A small binder must pay for removing water from its target's surface, burying nonpolar groups snugly while finding partners for the polar ones. The site considered here mixes both kinds, with a proline-containing loop beside helices that bear hydrophobic side chains and lysines. It belongs to the Activator of Hsp90 ATPase homologue 1/2-like C-terminal domain-containing protein from the Bacteroidota/Chlorobiota group.

Target sequence: MKTEIKHKWFYNQSPEEIWLYLTDADLIAQWIMPNDFKLALGHEFTFRTNPIPSLDLDGIMHCKVLEIVPHQKLVYSWTAGPGNKVITLDTVVEWTLEKKDNRTELHLLHTGFKEANISILNGMTDGWLKIMEKLVNALNTK

The starting design is a 69-residue minibinder with three helices: SVPISPDYTIEQLREKIAESEARRANRPEFWAQMLENGWFDEDDEDAQFRGMDARLAAFRARLAELEAQ

All structures and changes in binding described here are computed predictions, not laboratory measurements. Each variant carries substitutions in the binder and is compared with its parent, the best design up to that point.

## Variant 1: position 40

Phe40, in the loop between binder helices 2 and 3, rests against target Ile52. Changing Phe40 to Leu greatly reduces predicted binding. No reliable bound structure emerges, so the new contacts are unknown. Leucine is hydrophobic too, which suggests that the ring's size or flat shape matters.

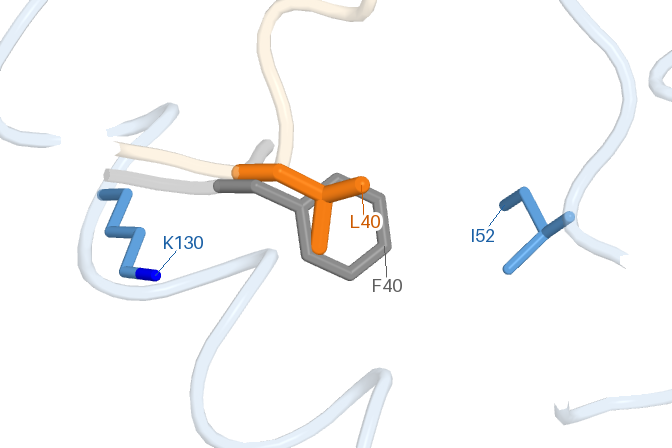
Phe40 to Leu near target Ile52 and Lys130, with the old side chain gray, the new one orange and target residues blue. These views use one predicted model apiece and draw its polar contacts as dashes; some don't hold up in repeat predictions, and the text doesn't count them.

## Variant 2: position 40

Phe40 to Ala trims the same partner of target Ile52 to a methyl group. Predicted binding is again sharply reduced, and the binder cannot be placed with confidence. Alanine probably leaves a gap where the ring covered the isoleucine.

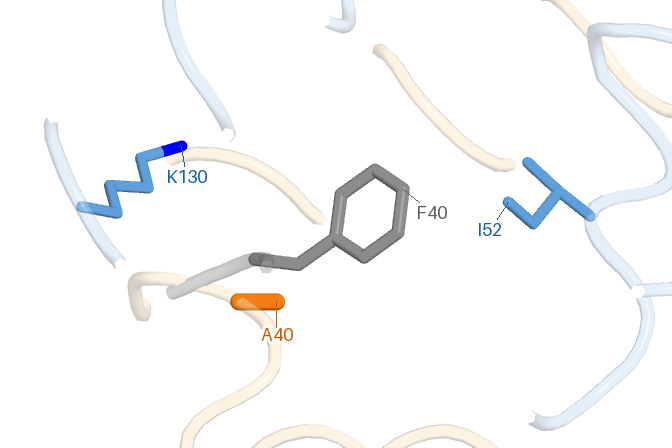
Phe40 to Ala, overlaid on the parent's pose, with target Ile52 and Lys130.

## Variant 3: positions 23, 39 and 51

This variant combines Arg23 to Val, Trp39 to Tyr and Gly51 to Asn. Arg23 in helix 1 lies against target Pro53, and Gly51 in helix 3 grazes target Ser54. The loop residue Trp39 hydrogen bonds to the backbone of target Ile32 and nestles among target Met33, Met124, Gly127, Trp128 and Ile131.

The result is a large reduction in predicted binding, with no dependable model of the complex. Tyrosine may be too small to replace the indole in its hydrophobic surroundings, but any of the three substitutions could be responsible.

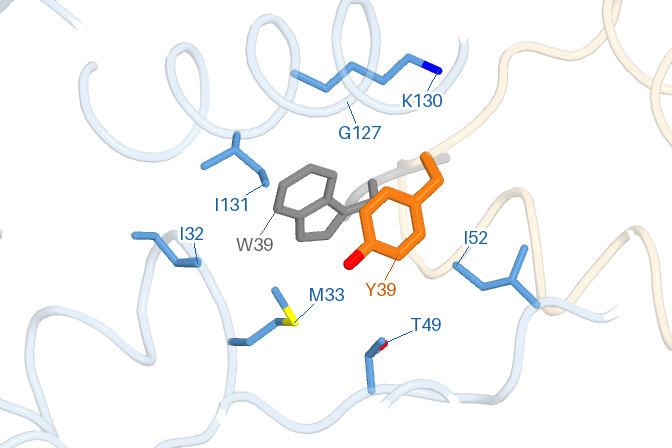
Trp39 to Tyr among target residues including Ile32, Met33, Gly127 and Ile131.

## Variant 4: position 59

Phe59 to Leu alters a helix 3 residue that only brushes target Asp56. Predicted binding is strongly reduced, and the binder's placement becomes uncertain. So slight a contact does not explain the loss, though the ring might support the binder's own fold.

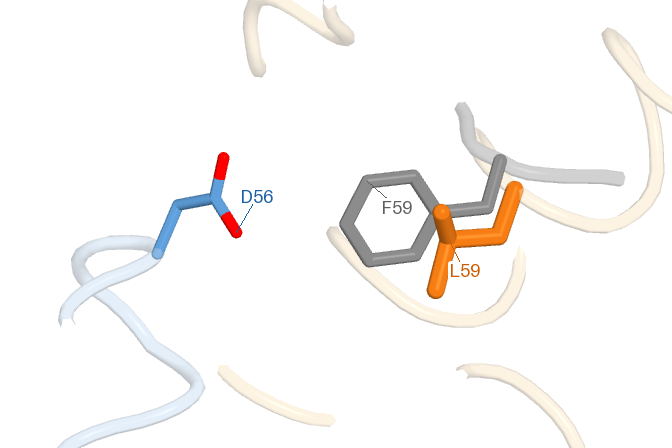
Phe59 to Leu beside target Asp56.

## Variant 5: positions 23, 30 and 52

Arg23 to Lys, Phe30 to Ala and Met52 to Leu change one residue in each binder helix, all touching target Pro53. Together they greatly reduce predicted binding and leave no trustworthy pose. Aromatic faces pack well against proline rings, making the loss of Phe30 a plausible cause, although it is not isolated here.

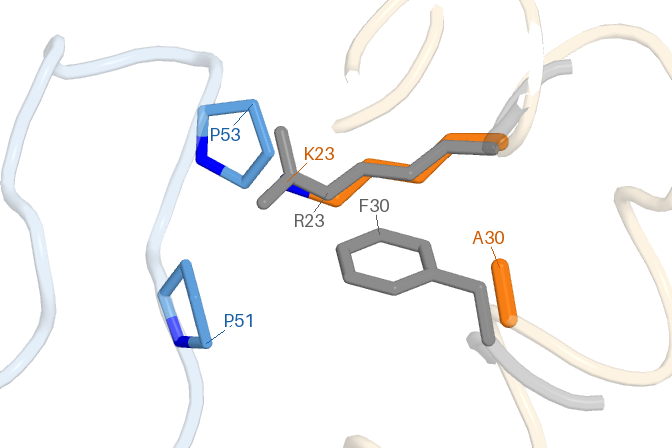
Arg23 to Lys and Phe30 to Ala, overlaid on the parent's pose, with target Pro51 and Pro53.

## Variant 6: position 30

Phe30 to Leu changes only the helix 2 partner of target Pro53. Predicted binding is reduced by a wide margin, and no clear bound arrangement is found. A branched aliphatic side chain apparently cannot replace the flat ring against this proline.

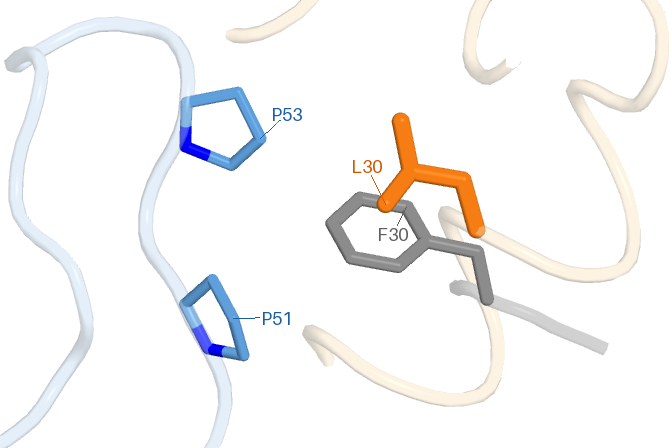
Phe30 to Leu next to target Pro51 and Pro53.

## Variant 7: positions 30, 40 and 41

Phe30 to Leu now accompanies Phe40 to Tyr and Asp41 to Glu. In the parent, the two rings meet target Pro53 and Ile52, respectively, and Asp41 forms a salt bridge with target Lys130.

Predicted binding is heavily reduced, with no reliable contacts to inspect. Since Phe30 to Leu causes such a loss alone, little can be learned about the other two substitutions.

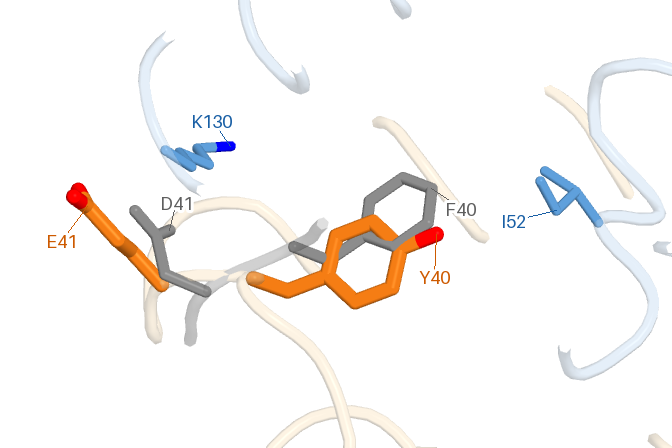
Phe40 to Tyr and Asp41 to Glu, overlaid on the parent's pose, with target Ile52 and Lys130.

## Variant 8: position 48

Gln48 in helix 3 hydrogen bonds to target Ser54. With Gln48 to Ser, predicted binding is greatly reduced and the complex is poorly defined. Serine can also form hydrogen bonds, but it is probably too short to span the same distance.

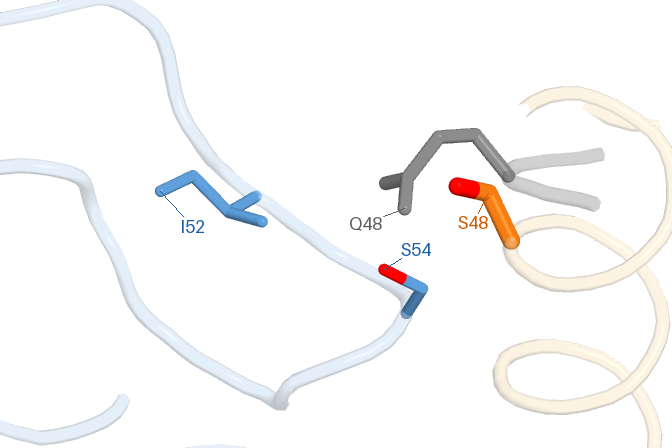
Gln48 to Ser near target Ile52 and Ser54.

## Variant 9: position 23

Arg23 to Gly removes a side chain that leans on target Pro53. A large reduction in predicted binding follows, without a credible pose. Lost packing may be the cause, or glycine's flexibility may loosen helix 1 at this position. The starting design remains the parent.

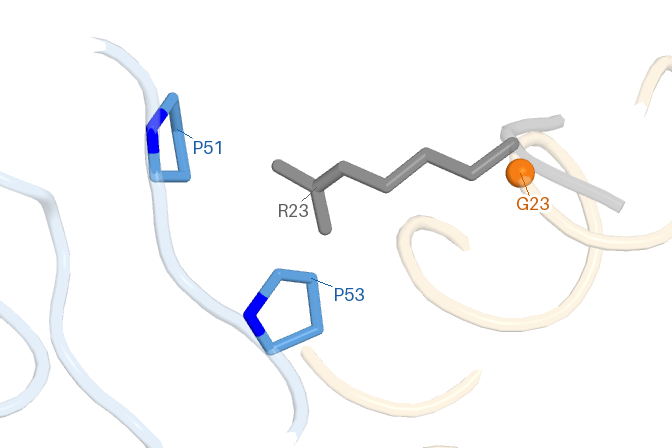
Arg23 to Gly beside target Pro51 and Pro53.

## Variant 10: positions 23, 37 and 52

The substitutions are Arg23 to Tyr, Asn37 to Ser and Met52 to Leu. Arg23 and Met52 both contact target Pro53, while Asn37 in helix 2 hydrogen bonds to target Thr49.

Predicted binding is improved, and all three pass into the new parent. Tyr23 covers target Pro51 as well as Pro53, and Leu52 keeps the contact with Pro53. Ser37 only skims target Ile32, Thr49, Asn50 and Lys134. Elsewhere, binder Phe30 gains contact with target Pro51, and binder Tyr8 loses its packing against target Pro82.

Another aromatic ring against the prolines is a reasonable explanation, though no single substitution can take the credit. Leu52 also appears in variant 5, so it is evidently acceptable in at least some combinations.

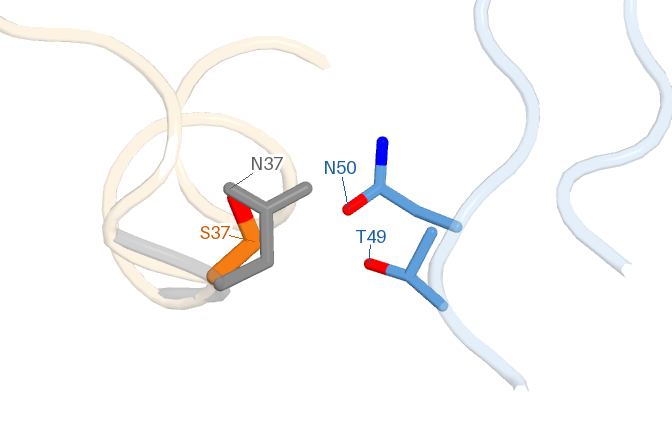
Asn37 to Ser with target Thr49 and Asn50.

## Variant 11: position 22

Ala22 to Gly removes a methyl group from helix 1, at a position with no consistent target contact. Predicted binding is essentially unchanged, and the parent is retained. Gly22 makes no steady contact either. Binder Tyr8 regains its packing against target Pro82, seemingly to little effect.

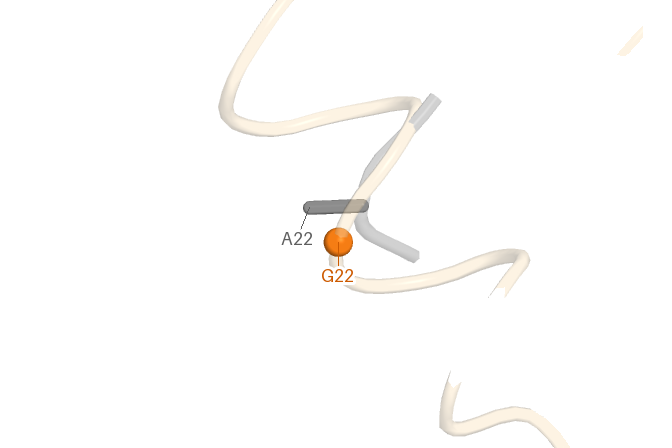
Ala22 to Gly, with no target residue close enough to be drawn.

## Variant 12: positions 1, 23 and 30

Ser1 to Gly is combined with Tyr23 to Met and Phe30 to Ala. Ser1 has no lasting contact with the target, whereas both rings lie against target Pro51 and Pro53.

Predicted binding is severely reduced, and the binder finds no convincing position. Stripping both rings from the prolines is the likely cause, consistent with variant 6, but the individual effects cannot be separated.

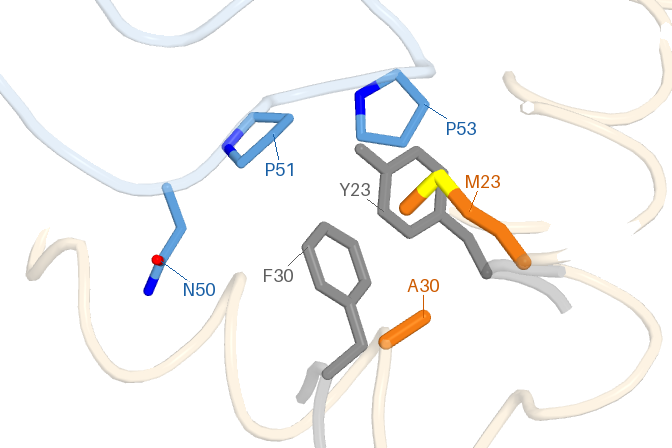
Tyr23 to Met and Phe30 to Ala near target Asn50, Pro51 and Pro53.

## Variant 13: position 51

Gly51 to Leu adds a side chain where helix 3 makes only glancing contact with target Ser54. This improves predicted binding, and the variant becomes the parent.

Leu51 packs against target Ser54 and Ser119. Binder Leu52 now reaches Ser54 too, while binder Phe30 loses contact with target Pro51. The leucine probably fills unused space at the interface, and it may also steady the helix, since it favors helical structure more than glycine does.

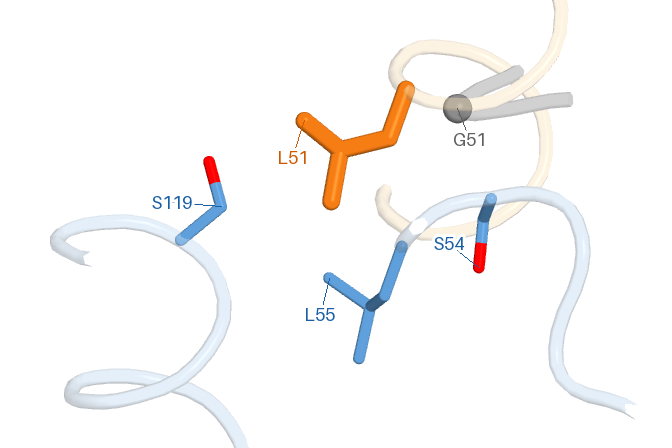
Gly51 to Leu among target Ser54, Leu55 and Ser119.

## Variant 14: position 22

Ala22 to Gly is made in the parent carrying Leu51, where Ala22 still lacks a steady target contact. Predicted binding is improved, and Gly22 is carried forward.

The contacts change elsewhere. Binder Gln33 gains hydrogen bonds from its own backbone to target Asn50 and to the backbone of target Pro51, and the backbone of binder Ser37 bonds to target Thr49. Binder Trp39 loses its hydrogen bond to target Ile32.

Gly22 itself has no contact that explains the gain. It may permit a small shift of the helices that helps only when Leu51 is present, which would fit its neutral effect in variant 11.

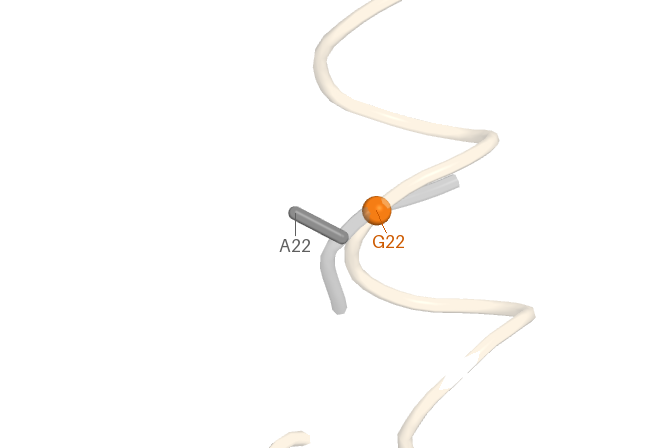
Ala22 to Gly, with no target residue near enough to appear.

## Variant 15: position 41

Asp41 to Asn removes the charge from a loop residue that, in this parent, packs against target Lys130. Predicted binding is about the same, so Asp41 stays.

Asn41 scarcely meets the lysine, and binder Asp44 loses its salt bridge to it, but the backbone of binder Phe40 gains a hydrogen bond there. These changes may roughly cancel.

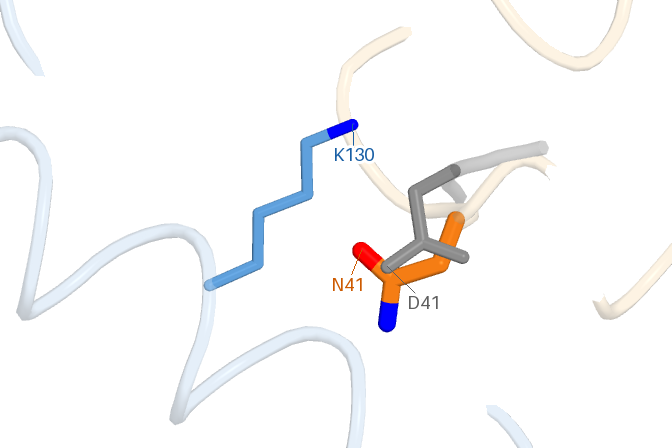
Asp41 to Asn beside target Lys130.

## Variant 16: position 52

Leu52 to Trp enlarges a side chain seated against target Pro53 and Ser54. Predicted binding is greatly reduced, no well-defined complex results, and the parent is kept. A space that accepts methionine or leucine is probably too tight for a rigid indole.

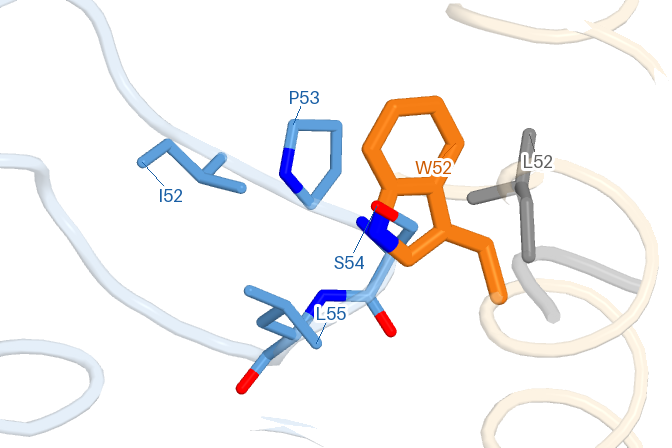
Leu52 to Trp, overlaid on the parent's pose, with target Ile52, Pro53, Ser54 and Leu55.

## What the predictions favor

Variant 14 is the best design overall, with predicted binding greatly improved over the start and a confidently modelled interface. It carries Ala22 to Gly, Arg23 to Tyr, Asn37 to Ser, Gly51 to Leu and Met52 to Leu.

Final sequence: SVPISPDYTIEQLREKIAESEGYRANRPEFWAQMLESGWFDEDDEDAQFRLLDARLAAFRARLAELEAQ

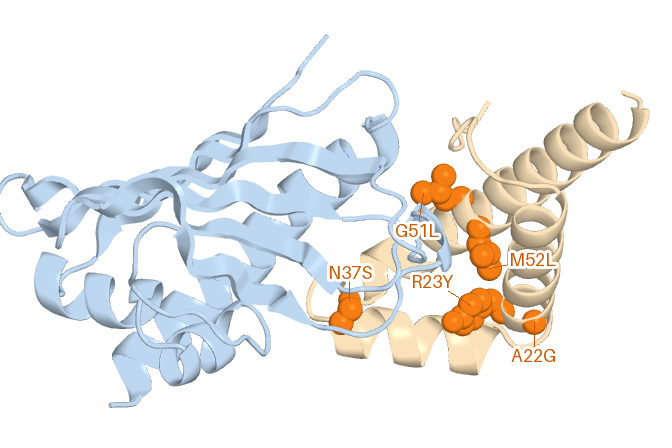
The final complex, with the target pale blue, the binder pale orange and side chains that differ from the start as orange spheres.

The predictions favor a binder that closely encloses the target loop from Thr49 to Asp56. Binder Phe30 and Tyr23 present aromatic rings to target Pro53, and Phe40 covers target Ile52. Leucines suit binder positions 51 and 52, both beside target Ser54. Binder Trp39 occupies the hydrophobic patch around target Met33, Trp78, Met124, Trp128 and Ile131, although its contribution is never tested alone.

Polar side chains with sufficient reach complete the modelled interface: binder Gln48 and Arg55 at target Ser54, binder Tyr8 and Lys16 at target Asp56, and binder Asp44 at target Lys130. The charge at binder position 41 appears dispensable, and Gly22 is favored only in the design that already has Leu51.

The predictions argue against replacing binder Phe30, Phe40 or Phe59 with smaller aliphatic residues, shortening Gln48, removing the side chain at position 23, or putting a residue as bulky as tryptophan at position 52.